Student: A loop phenylalanine stands out at this site on HutX, a cytosolic heme carrier protein, and I have a 71-residue minibinder to start from.

The target is: MNKSDEKQAGLSEAIQQNAGAPLEQIAQENQVSTLEVVRCLPDAEAVITGGEAFNTIMDHMSSWGKITFITNANDVVLEAKGEIPKGSIAHGYFNMNGPAFGGHIKYDHCLAICFVSRQLFGKDSHSVQFYNRDGDCMFKVYLGRDANRQLLPDQVDKYLELRSRYTG

The starting binder is: SKLAERILNKVFNELVERVNAEAEDKEEVSAISDEYLEKFKRELKEAGELNEADIARFKRMIRFLLIYPFA

Structure prediction before any mutation:
Amino acid sequence: MNKSDEKQAGLSEAIQQNAGAPLEQIAQENQVSTLEVVRCLPDAEAVITGGEAFNTIMDHMSSWGKITFITNANDVVLEAKGEIPKGSIAHGYFNMNGPAFGGHIKYDHCLAICFVSRQLFGKDSHSVQFYNRDGDCMFKVYLGRDANRQLLPDQVDKYLELRSRYTG
Amino acid sequence: SKLAERILNKVFNELVERVNAEAEDKEEVSAISDEYLEKFKRELKEAGELNEADIARFKRMIRFLLIYPFA
Repeated sequence: MNKSDEKQAGLSEAIQQNAGAPLEQIAQENQVSTLEVVRCLPDAEAVITGGEAFNTIMDHMSSWGKITFITNANDVVLEAKGEIPKGSIAHGYFNMNGPAFGGHIKYDHCLAICFVSRQLFGKDSHSVQFYNRDGDCMFKVYLGRDANRQLLPDQVDKYLELRSRYTG
Repeated sequence: SKLAERILNKVFNELVERVNAEAEDKEEVSAISDEYLEKFKRELKEAGELNEADIARFKRMIRFLLIYPFA
């Protein structure tokens, strides 16, 4: 077993020992990028596609209803609940503006888009996570929950349908 | 140490279970987390394992819990 295989085996072991922990926590404690952690998740928990799917995936998610959009700007973690607005590409950005939130995203900096389905703090969780070329998460979209903190079945169905298009 | 890591995982799992069962918002998640941080320190002390590195790790785990989408 070479050193690359040993590192992957060590990281896979760390993931197994920390089931339900945030991917960023695992990455921090193992001194790897968060994308490296995602790449070591079991196939049942992660489907990864390239950043060229950015516009298509954002457009699909705009029909999912209320979600949680999260971005970590190091000194600020911003979360916004609402519908993802329709967007358009102009001037090097994906531009979106809607009643709940809007913004401008350097879509061409996105290297990988990851559908992550795993337990997080003891609850089933589904998210679409966008990674830059440094392997850091640019932002995440978490599926919403009802008043009893249960996933929304229609949203889960839409998530799984989209995810299935990128299963290798 | 192995004992300190087992205490950390046990107490943090209890925190997560308590939050999932009882917390209605992030203010309550924070209050419960403060309670469990003190519980963790106490259990480490009783085991002779009290140290700043494990306390700092527990605090980092709480920060991740607080910024995770609650609902």

How do they meet?

Tutor: That phenylalanine is target F121, and binder F12, V16, L65 and Y68 gather around it. Binder K26 and R57 form salt bridges with target E79 and E29, respectively. All structures and binding verdicts here are computed, not measured. Each mutant is compared with the template, the best design so far.

Student: Should I prioritize L65I/F70L?

Tutor: No, predicted binding falls. In the template, L65 rests on target F121 and F70 on target R149. The mutant has no reliable pose, and this pair alone cannot tell us which substitution is responsible.

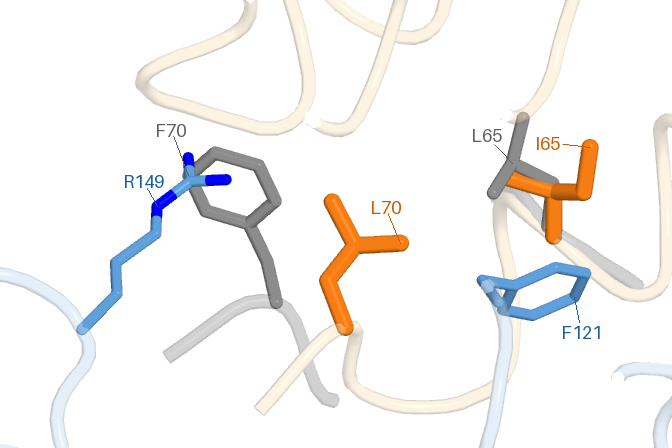
L65I/F70L near target F121 and R149, with old side chains gray, new ones orange and target residues blue. In every panel, a dashed line is a polar contact in that particular model; the text counts only contacts that most of the models share.

Student: How does L65I alone alter the interaction?

Tutor: The predicted interaction is diminished, again without a dependable pose. Isoleucine branches closer to the backbone than leucine, which may fit poorly where the binder's third helix meets target F121.

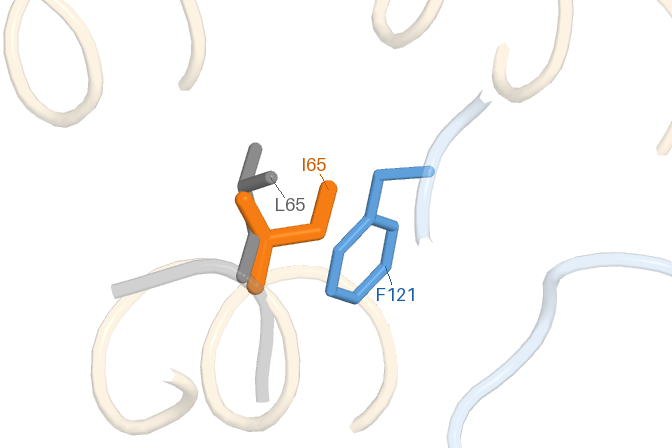
L65I beside target F121.

Student: Does F64L improve on the template?

Tutor: No, expected binding declines. F64 lies against target P22, E24 and Q25, whereas the leucine mutant cannot be placed confidently. A broad, flat ring probably covers that surface better.

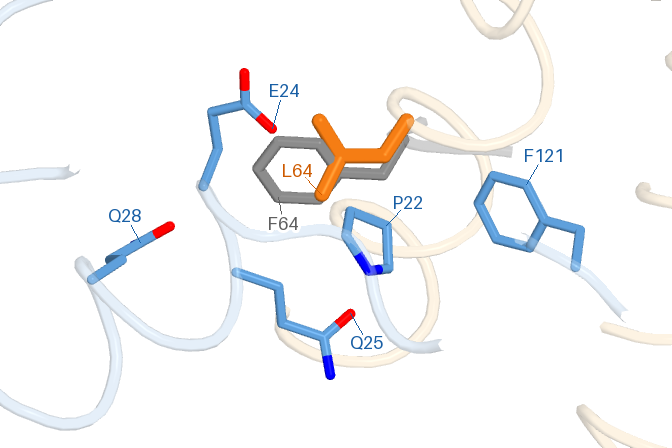
F64L near target P22, E24 and Q25.

Student: What does V16I/A21R do?

Tutor: Nothing notable; the modelled interaction holds, and the template stays. Isoleucine meets target F121 as valine does. A21 only grazes target R149, and arginine there finds no lasting partner.

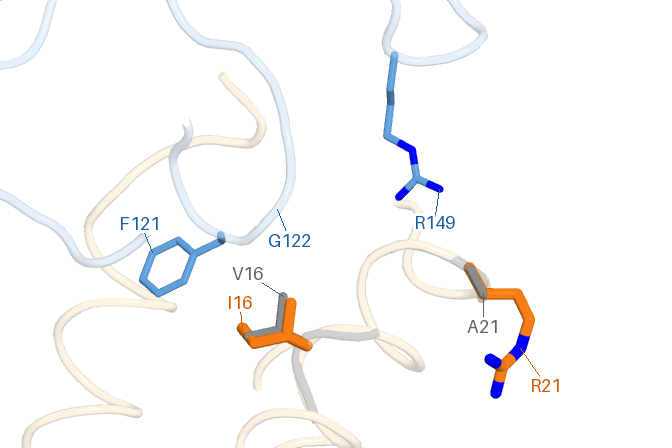
V16I/A21R with target F121, G122 and R149.

Student: Is E24K/A71V worth prioritizing?

Tutor: Yes, predicted binding rises, and it becomes the template. Binder residue 71 trades a backbone hydrogen bond to target K81 for bonds to S125 and R145, and its valine settles against target T68 and Y142. Binder P69 leaves those two residues and target I70, while the new K24 just brushes target R149. The valine's added nonpolar surface may help, but neither substitution is tested alone.

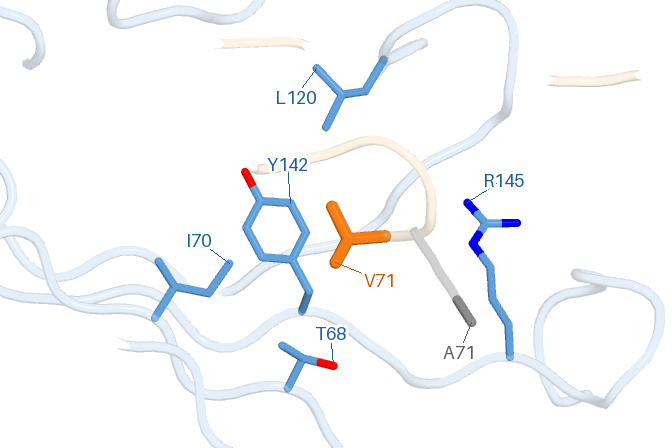
A71V near target T68, Y142 and R145, with the old binder overlaid on the new pose.

Student: How does V16I/E28Q change the interaction?

Tutor: The computed interaction is enhanced, so both substitutions carry forward. Binder residue 16 still touches target F121, and binder residue 28 has no stable contact before or after. The contacts don't explain the gain.

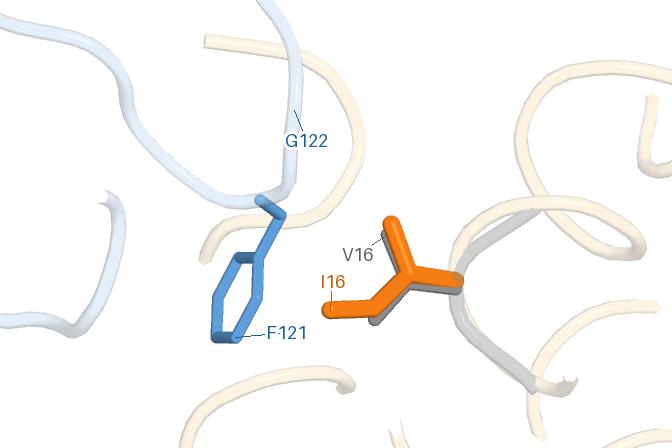
V16I beside target F121 and G122.

Student: Does F64A/Y68M bind better than the template?

Tutor: No, predicted binding declines sharply, and no trustworthy pose emerges. The template's Y68 hydrogen-bonds to target E24 and K140 and nestles against I70, L120, F121 and Y142. Removing its ring along with that of binder F64 probably strips away much of the central packing.

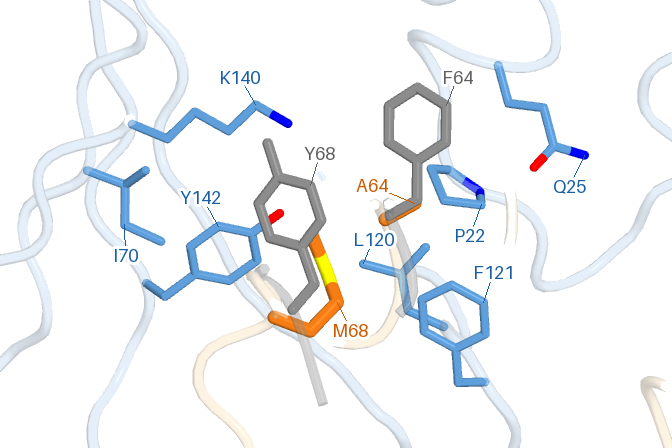
F64A/Y68M among target P22, F121, K140 and Y142.

Student: Tell me what F12W/F64R does.

Tutor: It greatly loosens the predicted interaction and leaves the pose uncertain. Tryptophan may crowd target F121, and flexible, charged arginine may be a poor replacement for a ring against target P22. Their effects cannot be separated.

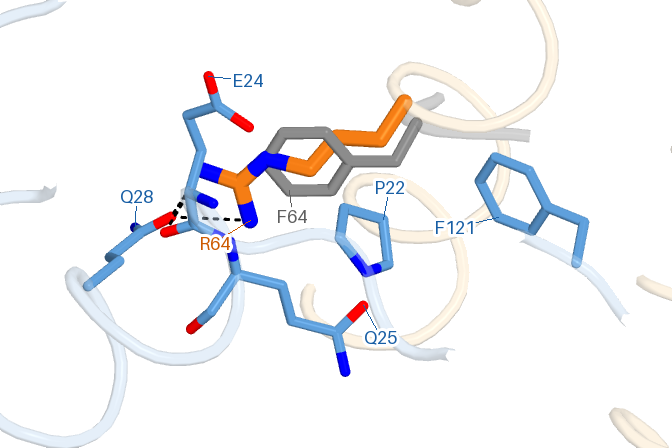
F64R near target P22, E24 and Q25.

Student: Should A53K/V71L be a priority?

Tutor: No, expected binding falls steeply. Neither residue at binder position 53 holds a contact. Leucine 71 lies against target R149, giving up valine's packing on target T68 and Y142 and its backbone bonds to S125 and R145. Its shape may displace the binder's tail, though the substitution is not isolated.

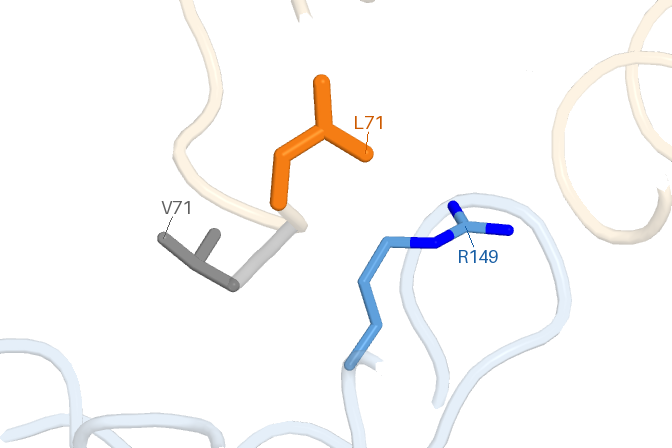
V71L by target R149, with the old binder overlaid on the new pose.

Student: How does Y68F affect the interaction?

Tutor: It is diminished in the prediction. The ring still touches target L120, F121 and Y142, but without the hydroxyl, the hydrogen bonds to target E24 and K140 disappear. Binder N20 and P69 also lose their bonds to target K123, so the cost may be partly indirect.

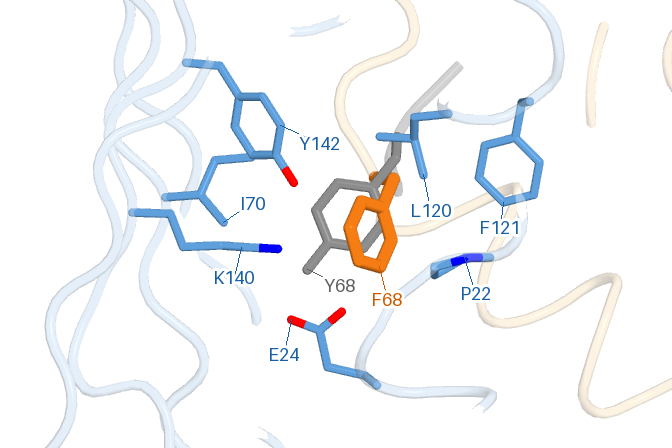
Y68F among target E24, F121, K140 and Y142.

Student: Is P69V an improvement?

Tutor: Yes, predicted binding improves, making this the template. Valine keeps proline's backbone hydrogen bond to target K123, while binder N20 lets go of that lysine and Y68 leaves target L120. These losses don't explain a gain; perhaps removing proline's rigid ring lets the helix end settle.

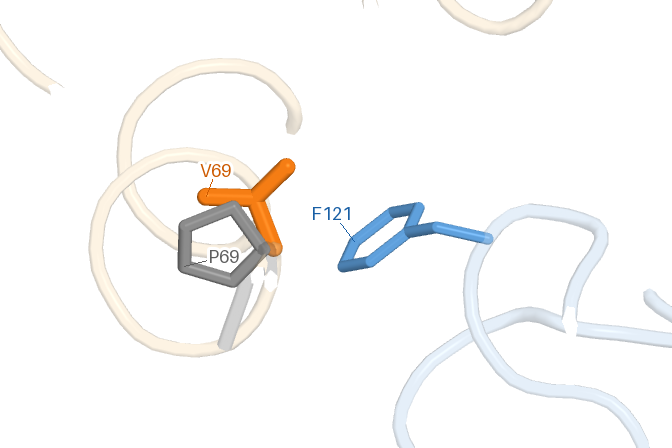
P69V near target F121.

Student: What does D25N/R57L do?

Tutor: It loosens the modelled interaction. Leucine still touches target E29 but cannot form arginine's salt bridge. Binder residue 25 loses its faint contact with target R149, and binder K24 its backbone bond there. Removing either charge could contribute.

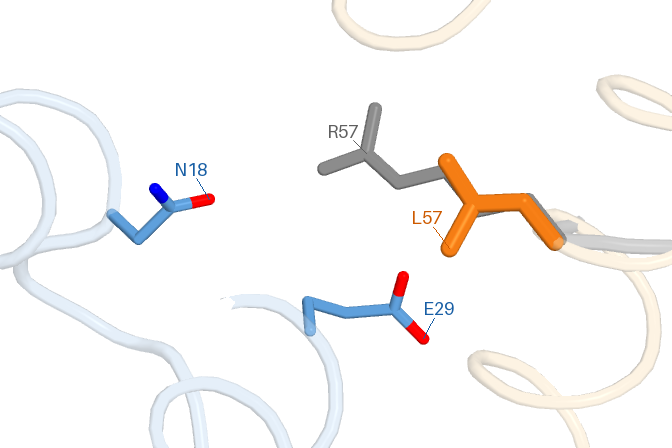
R57L with target N18 and E29.

Student: Would you prioritize F70Y?

Tutor: No, predicted binding falls a long way. Phenylalanine leans on target R149, whereas the tyrosine instead bonds through its backbone to target K81. Binder V69 also loses its bond to target K123. The hydroxyl seems to reposition the tail, and new packing along the third helix does not compensate.

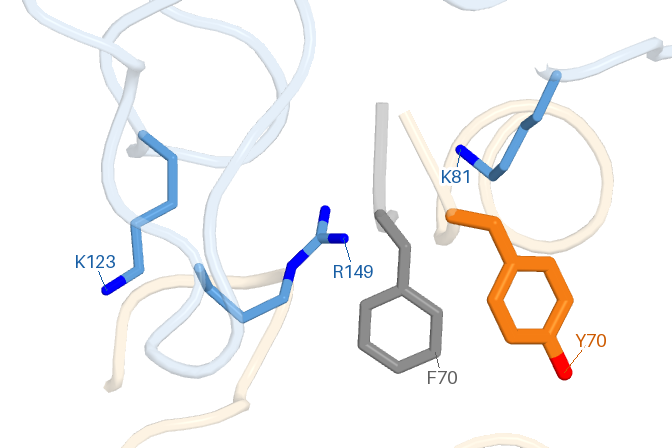
F70Y with target K81, K123 and R149.

Student: How does F64Y/L65M alter things?

Tutor: The computed interaction is diminished. Tyrosine keeps touching target E24 and Q25 but leaves P22, while methionine stays on target F121. Either the ring's added polarity or methionine's flexibility might be the cost.

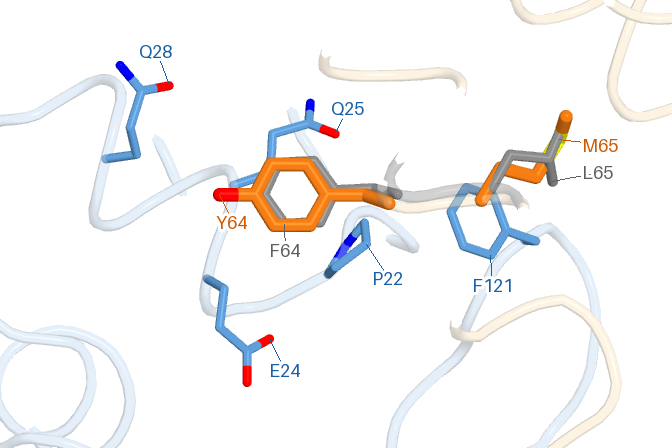
F64Y/L65M near target P22, E24, Q25 and F121.

Student: Compared with the template, does I16V/V71I bind better?

Tutor: No, expected binding declines. Binder residue 16 stays on target F121, and isoleucine 71 adds target T68 and I70 to the existing Y142 contact, while binder Y68 shifts from target I70 to L120. Touching more residues need not mean a better fit, and neither substitution can be singled out.

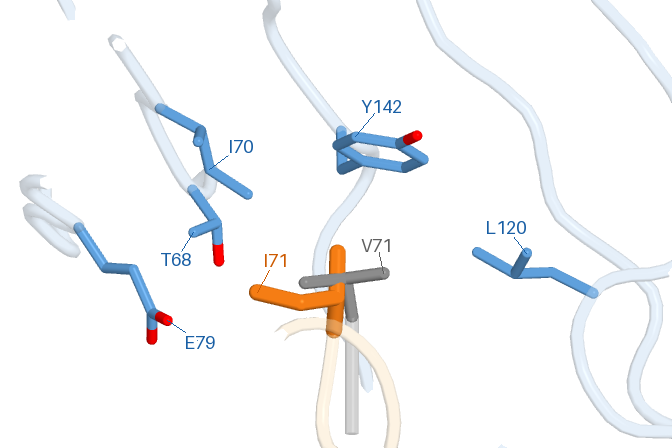
V71I near target T68, I70 and Y142.

Student: What does L65F do?

Tutor: Nothing notable; the predicted interaction holds, and the template keeps leucine. Both side chains meet target F121, while binder F64 slides from target P22 toward Q28. Taken with L65I, this suggests that shape matters more here than size.

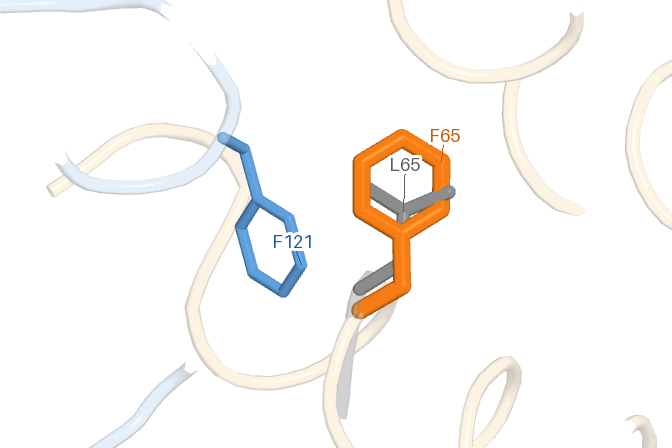
L65F beside target F121.

Student: Should I prioritize A23G/V71Q?

Tutor: No, modelled binding falls. Glycine loses alanine's backbone bond to target R149. Glutamine gains contacts, including a hydrogen bond to target T68, but binder Y68 loses its packing on target F121 and its bond to K140. A floppier loop or a disturbed Y68 could outweigh the gains.

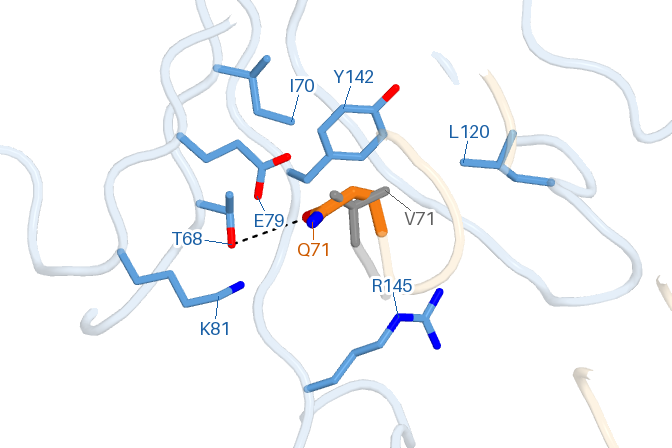
V71Q among target T68, I70, Y142 and R145.

Student: How does Y68F alter the interaction on the current template?

Tutor: It leaves the predicted interaction about the same, so tyrosine stays. The bonds to target E24 and K140 go, but the ring still meets target P22, I70, F121 and Y142. The same substitution is a setback before P69V, so the hydroxyl's value apparently depends on its surroundings.

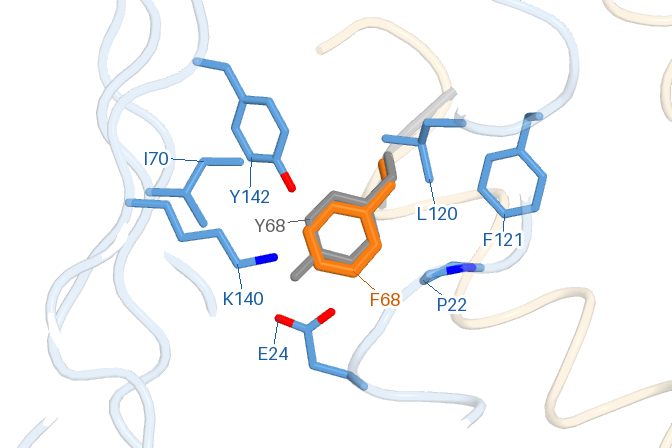
Y68F among target P22, E24, I70, F121 and Y142.

Student: Which design comes out best overall?

Tutor: The one carrying V16I/E24K/E28Q/P69V/A71V, which is predicted to bind far better than the start and has a confidently modelled interface.

Its sequence is: SKLAERILNKVFNELIERVNAEAKDKEQVSAISDEYLEKFKRELKEAGELNEADIARFKRMIRFLLIYVFV

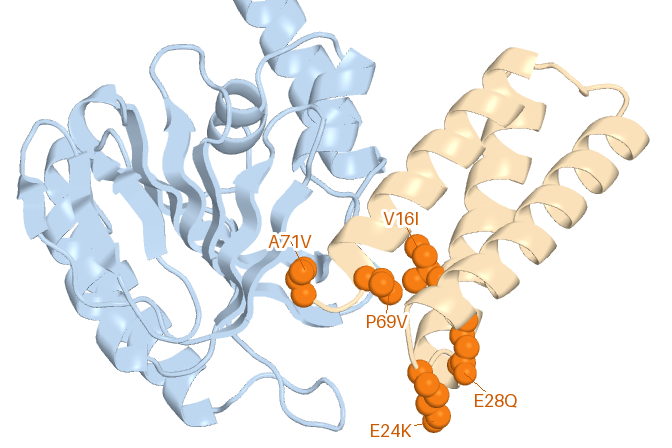
The final complex, with the target pale blue, the binder pale orange and side chains that differ from the start as orange spheres.

Student: What does this target want from a binder?

Tutor: The predictions favor nonpolar side chains around target F121, supplied by binder F12, I16, L65 and Y68, with N20 hydrogen-bonding to its backbone. Position 65 accepts leucine or phenylalanine, and position 68 favors an aromatic ring, with tyrosine the safer choice. Phenylalanine fares best at 64, against target P22, E24 and Q25, and at 70, against target R149.

They also favor valine over proline at 69, and the best designs have valine at 71, against target Y142. Around the edge, those designs keep binder K26 and R57 paired with target E79 and E29, and loop backbone bonds to target R149.

The predictions argue against isoleucine at 65, leucine at 64 and especially tyrosine at 70. Other replacements at 64, larger residues at 71 and losing the charge at 57 also look unfavorable, though that evidence comes only from paired substitutions.